# Editing a minibinder against an Escherichia coli SopA family protein

The target is a SopA family protein from Escherichia coli.

Target sequence: NFIYNIDIFLNIKKRNEKKHSINIFCEVSSSNDIISVKFYRNEEIECACDFLMDKDAQGYTDLSDLDLTSCHFKGDVISKVSFISSNLQHVTFECKEIGDCNFTTATVDNVIFKCRRLHNVIFIKATGEYVDFSQSILDTVDFSRSQLTHSNFRECQIRNSKFNNCYLYASHFTRAEFLSTKEISFIKSNLTAVMFDHVRMSTGNFKDCITERLELTIDY

Starting binder: MKEPVKVTDDYSLVPIKSNEAVLKLIDSDDPNWIIITVDPRLSLDEQERRIIRDARIMISDLQ

Co-folded model of the target and the binder:
Amino acid sequence: NFIYNIDIFLNIKKRNEKKHSINIFCEVSSSNDIISVKFYRNEEIECACDFLMDKDAQGYTDLSDLDLTSCHFKGDVISKVSFISSNLQHVTFECKEIGDCNFTTATVDNVIFKCRRLHNVIFIKATGEYVDFSQSILDTVDFSRSQLTHSNFRECQIRNSKFNNCYLYASHFTRAEFLSTKEISFIKSNLTAVMFDHVRMSTGNFKDCITERLELTIDY
Amino acid sequence: MKEPVKVTDDYSLVPIKSNEAVLKLIDSDDPNWIIITVDPRLSLDEQERRIIRDARIMISDLQ
């Protein structure tokens, strides 16, 4: 029997958090309507549940408004998932691509994107510190109005993406490459202590930015 | 870069070392200083030229 109720998932997670530190491993396949949730103690599976995920009219899987802390999302392509307003603290995404996903207003503290590519992804008003995007291709990603302090964009390839009205204090773009058929924009962002160290970029829009202690080294 | 350089009517470069300078607004207490660093292995002339070039790019992007 399939478990179709997200409330059951939340209850399982809540009980495990109360007992002790238990790693929750969520495996999501872009071609499946099923999320498998596995709870581990000492690297052994204690509980495994399959959830049939409801899709909305546009084919999106709704994982919004959930406590998904410490989950490990693994797959080939994670696509068309809404994480709107979800708590993703300490989540790891391990996949080749995250596509058409929405992290609007999500809490993303200490999230690790172990992904080759993010494509058409929204982080509008997302908040977090120490978010790791390093070595990913960021293609058509909207970070507008986000707060992503102390975050790691090292060695990213960034194209067609927006960083408008962001609070990026002390974030690192070391050796990032800004590739764009359109101008990369940081309009009205707080770039205090941001490091554009050894970056490759042709042009950008930094109008109305706060640039106190911004560090810039351009590699051509 | 040994001495301050006026890049535009509004912006100057104030040297820290030969390969590093601060880009800031002239005659202003504005804290939006940008630290521009170039490869220290370049000749001194090339270091200065690249600092000025990068400053001009950044000034254009700030507008």

All structures and effects of sequence changes described here are computed predictions, not measurements.

1. What does Glu20Arg do in the binder's third strand? Result: a predicted gain in affinity. Glu20 has no steady contact with the target, whereas arginine forms a salt bridge with target Glu215. Pairing opposite charges probably explains the gain, and this mutant becomes the parent sequence, the base for further edits.

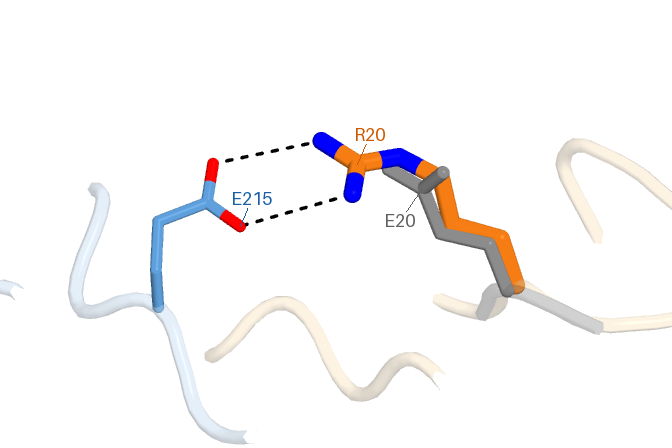
Glu20Arg beside target Glu215, with the old side chain in gray, the new one in orange and the target in blue. These views use one predicted model apiece and draw its polar contacts as dashes; only those that persist from model to model count as bonds in the text.

2. How does Trp33Glu fare in the fourth strand? Result: predicted affinity is higher, and the edit is kept. The backbone at this position still hydrogen-bonds to target Arg213 and adds a bond to Leu214. Binder Ile34 now touches target Leu216, although binder Asn32 loses a backbone bond to target Thr211. A polar side chain may suit this strand pairing better than a bulky ring.

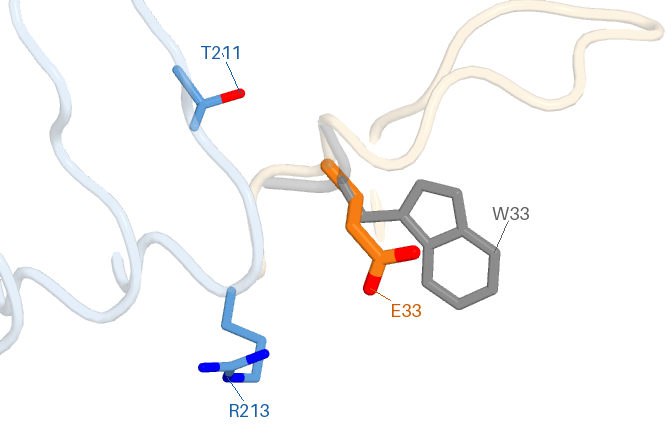
Trp33Glu with target Thr211 and Arg213.

3. What about Pro31Ser, in the loop before that strand? Result: predicted affinity is about the same. Serine hydrogen-bonds to target Glu212, which proline only grazes, but a loop's new bond may merely replace one with water. The parent sequence keeps proline.

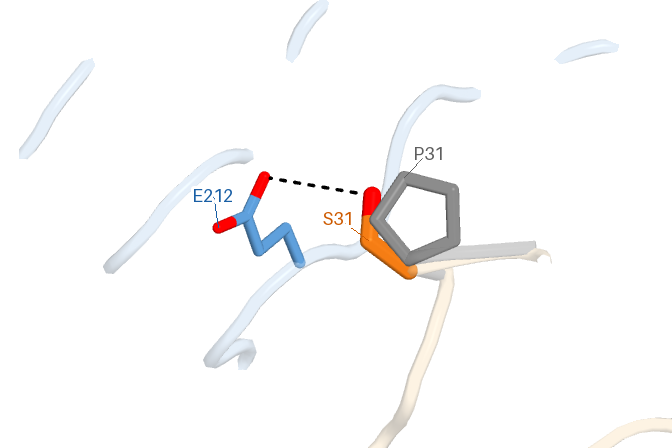
Pro31Ser with target Glu212.

4. Does Ile36Met change anything in the fourth strand? Result: no clear predicted change, so isoleucine stays. Methionine lies more fully against target Leu216, but binder Thr37 loses its hydrogen bond to target Thr217, and binder Ile57 leaves target Tyr220. These shifts may cancel out.

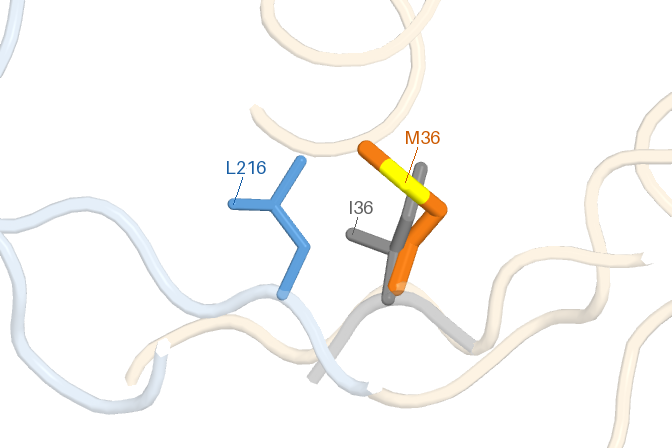
Ile36Met with target Leu216.

5. What follows from Arg53Gly in the binder's helix? Result: predicted affinity holds steady. Glycine gives up arginine's contact with target Tyr220, but binder Arg50 moves against that ring, perhaps compensating. The edit is not carried forward.

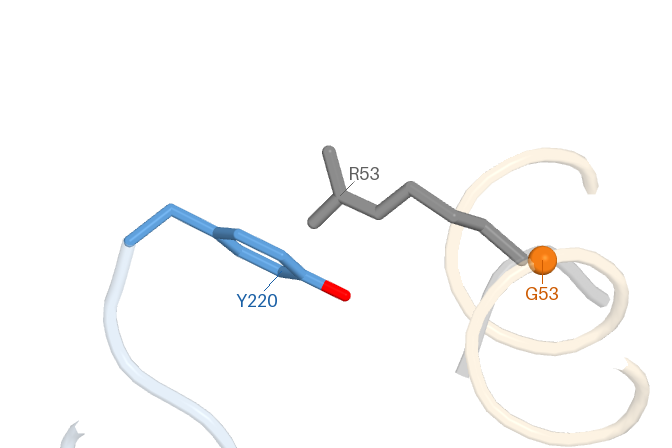
Arg53Gly with target Tyr220.

6. How does Ile57Tyr do, one helical turn along? Result: it is expected to reduce affinity and is dropped. Isoleucine rests against target Tyr220. Tyrosine instead contacts target Ser202, Thr203 and Ile218 and hydrogen-bonds to the backbone from Met201 to Thr203, while binder Asp61 loses touch with target Thr203. The added bonds do not explain the loss, though fitting in the larger ring may carry a cost.

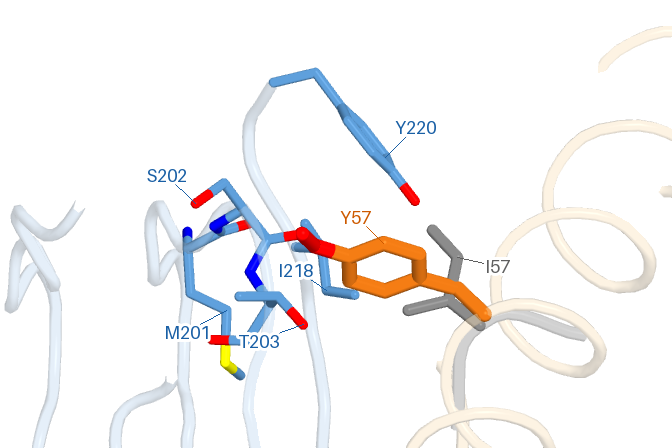
Ile57Tyr with target Met201, Ser202, Thr203, Ile218 and Tyr220.

7. What happens with Ile35Tyr + Asp61Leu, in the fourth strand and the helix? Result: a large predicted gain, and both edits enter the parent sequence. Tyr35 retains the backbone bonds to target Leu214 and Leu216, while its side chain lies against Arg213 instead of Glu215. Leu61 gives up aspartate's hydrogen bond to target Gly204, stays against Thr203, Gly204 and Phe206, and also reaches Met201. Leucine plausibly suits this partly greasy patch better than a charge does. Binder Arg53 and Asp54 also gain bonds to the backbone of target Ile218. Neither edit can be credited alone.

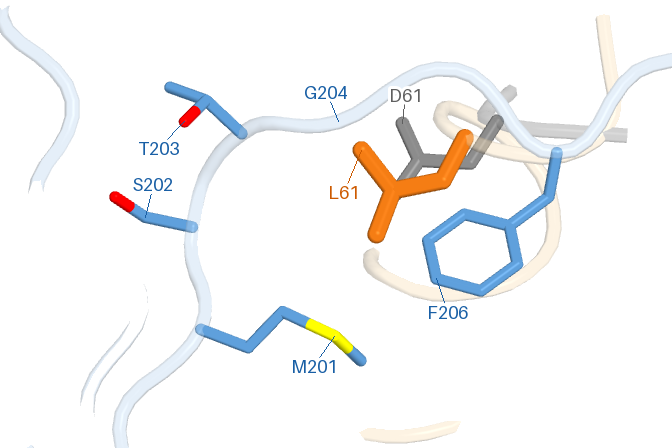
Asp61Leu with target Met201, Ser202, Thr203, Gly204 and Phe206.

8. What is the effect of Asp54Arg in the helix? Result: predicted affinity is far lower. Arginine still touches target Ile218 but lacks aspartate's hydrogen bond to its backbone, and binder Arg53 and Ile57 lose their contacts with that residue too. The site seems to favor a short hydrogen-bond acceptor, and Asp54 stays.

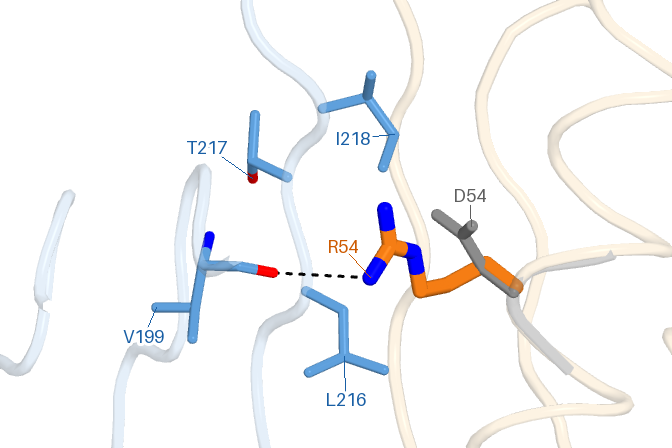
Asp54Arg with target Val199, Leu216, Thr217 and Ile218.

9. Does Leu61Met matter, near the end of the helix? Result: predicted affinity is essentially unchanged. Methionine touches the same target residues, Met201, Thr203, Gly204 and Phe206, and preserves the backbone bond to Phe206. Either hydrophobic side chain appears to fit, and the parent sequence retains leucine.

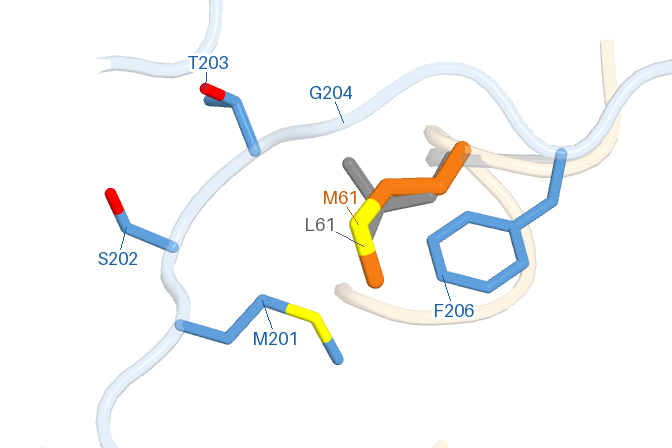
Leu61Met with target Met201, Ser202, Thr203, Gly204 and Phe206.

10. What does Glu33Gln do in the fourth strand? Result: the mutant is predicted to bind about as well as the parent sequence, which keeps glutamate. Both residues bond to target Arg213 backbone to backbone, suggesting that the negative charge is dispensable here.

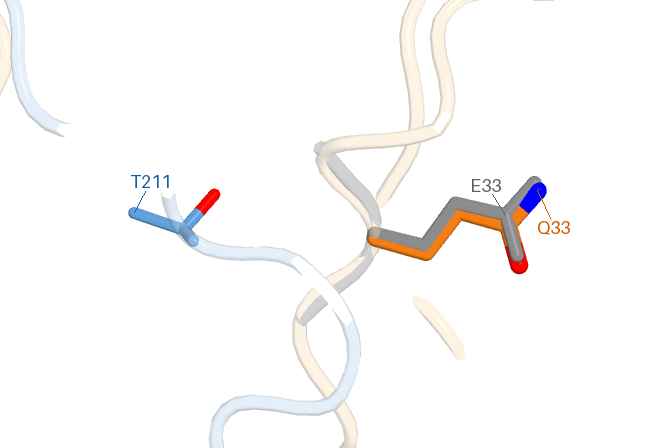
Glu33Gln with target Thr211.

11. How does Leu62Phe fare at the helix's end? Result: a large predicted loss, so leucine stays. Leucine only brushes target Phe206, Lys207 and Thr211, while phenylalanine presses against Phe206 and Thr211. Binder Glu33 gains backbone bonds to the target, and binder Arg53 loses its bond to target Ile218. The contacts offer no clear reason for so large a drop.

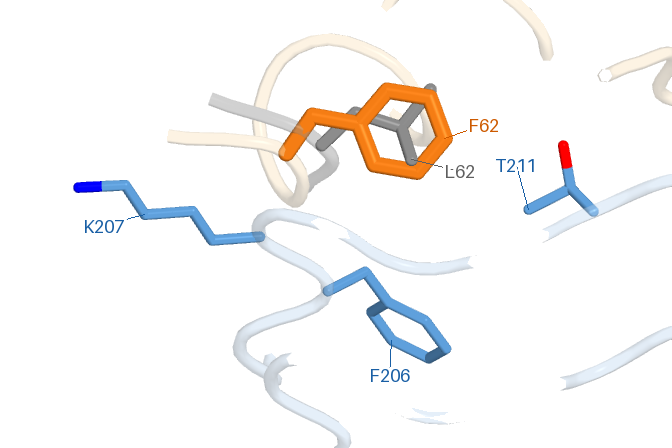
Leu62Phe with target Phe206, Lys207 and Thr211.

12. What comes of Tyr35Trp + Leu62Val, in strand and helix? Result: the pair is expected to reduce affinity sharply and is set aside. Trp35 preserves the strand's backbone bonds and touches target Glu215 as well as Arg213. Val62 loses leucine's faint contact with target Thr211. The bulkier ring or valine's poor fit to helices could be responsible, but this mutant cannot separate the two.

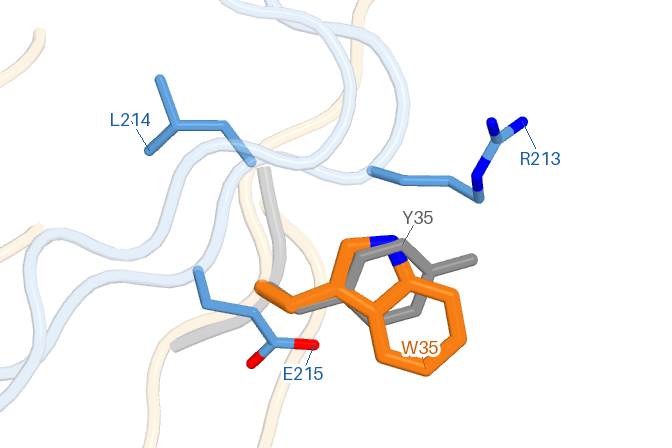
Tyr35Trp with target Arg213, Leu214 and Glu215.

13. Does Arg53Lys make a difference in the helix? Result: little predicted change, and arginine remains. Lysine still lies against target Tyr220 but makes no bond to the Ile218 backbone. Binder Asp54 switches its hydrogen bond from target Ile218 to Tyr220, so this polar network seems able to rearrange.

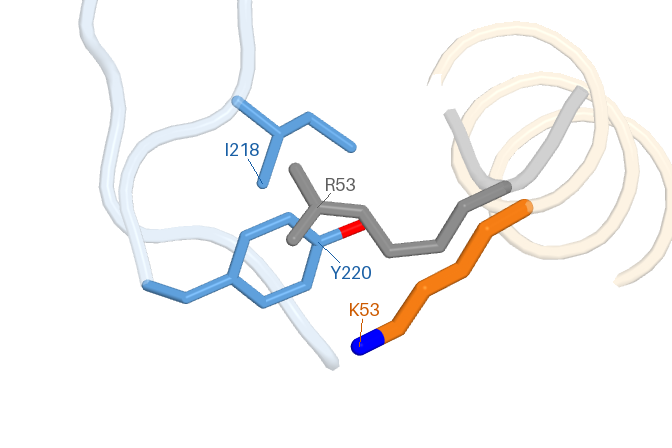
Arg53Lys with target Ile218 and Tyr220.

14. What about Asp54Asn, next door? Result: predicted affinity stays level, and the edit is not adopted. Asparagine maintains both the contact with target Ile218 and the hydrogen bond to its backbone, although binder Arg53 loses its own bond there. Size and hydrogen bonding probably matter more at position 54 than negative charge.

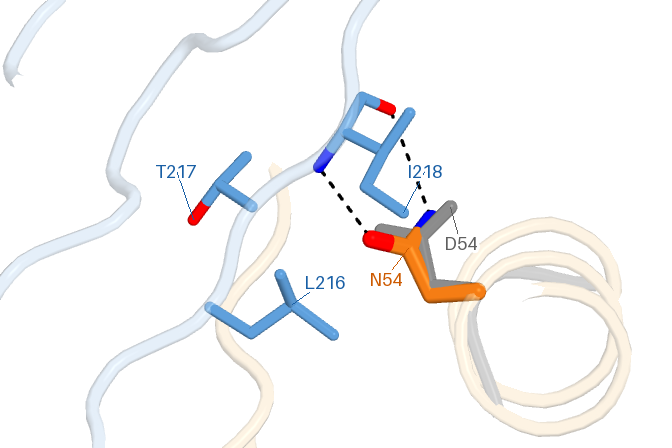
Asp54Asn with target Leu216, Thr217 and Ile218.

15. How does Ile36Phe + Asp54Leu do, in strand and helix? Result: predicted affinity is much lower, and neither edit is kept. In the parent sequence, Ile36 touches target Leu216 and Asp54 bonds to target Ile218. The mutant cannot be placed reliably on the target, so its contacts are unknown. Leucine's side chain cannot hydrogen-bond and phenylalanine may crowd the strand, but neither can be singled out.

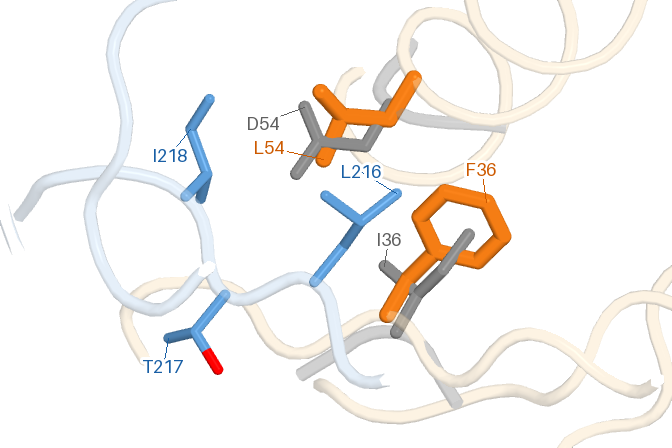
Ile36Phe + Asp54Leu with target Leu216, Thr217 and Ile218.

16. What does Asn32Gly do in the loop before the fourth strand? Result: a predicted loss, so asparagine stays. Its side chain rests on target Ile210 and hydrogen-bonds to the Thr211 backbone, whereas glycine offers only a backbone bond to Thr211. Losing that side chain probably loosens the loop's hold.

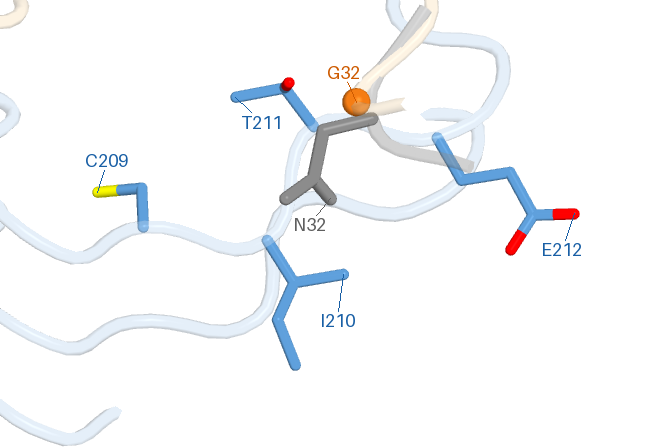
Asn32Gly with target Cys209, Ile210, Thr211 and Glu212.

The best design overall is mutant 7, which carries Glu20Arg + Trp33Glu + Ile35Tyr + Asp61Leu and has far higher predicted affinity than the starting binder.

Final binder: MKEPVKVTDDYSLVPIKSNRAVLKLIDSDDPNEIYITVDPRLSLDEQERRIIRDARIMISLLQ

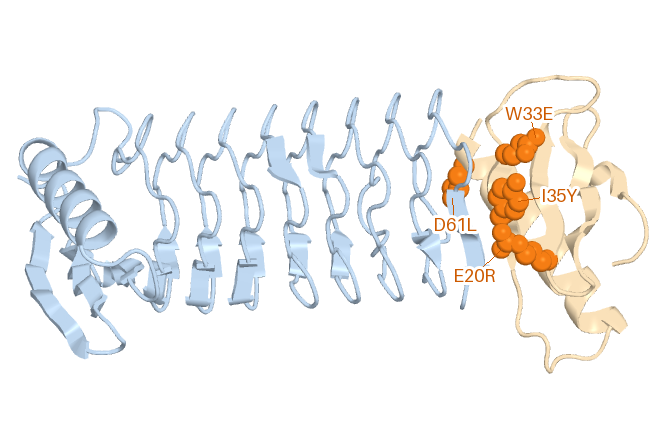
The final complex, with the target in pale blue, the binder in pale orange and the side chains that differ from the start as orange spheres.

For this target, the predictions favor a binder strand, residues 33 to 37, whose backbone pairs with target Arg213 to Thr217. On the binder, they favor a polar residue at 33, aliphatic side chains at 34 and 36 against target Leu216, asparagine at 32 beside target Ile210 and Thr211, and arginine at 20 opposite target Glu215. Tyrosine at 35 is favored together with leucine or methionine at 61, which covers target Met201 and Phe206.

Elsewhere on the binder's helix, the predictions favor aspartate or asparagine at 54 and isoleucine at 57, both against target Ile218. Binder Met58, never varied, lies against target Phe206 and Leu216, while binder positions 31 and 53 tolerate the edits tried. The predictions disfavor glycine at 32, arginine at 54, aromatic rings at 57 and 62, and the pairs Tyr35Trp + Leu62Val and Ile36Phe + Asp54Leu, even though several of these add contacts.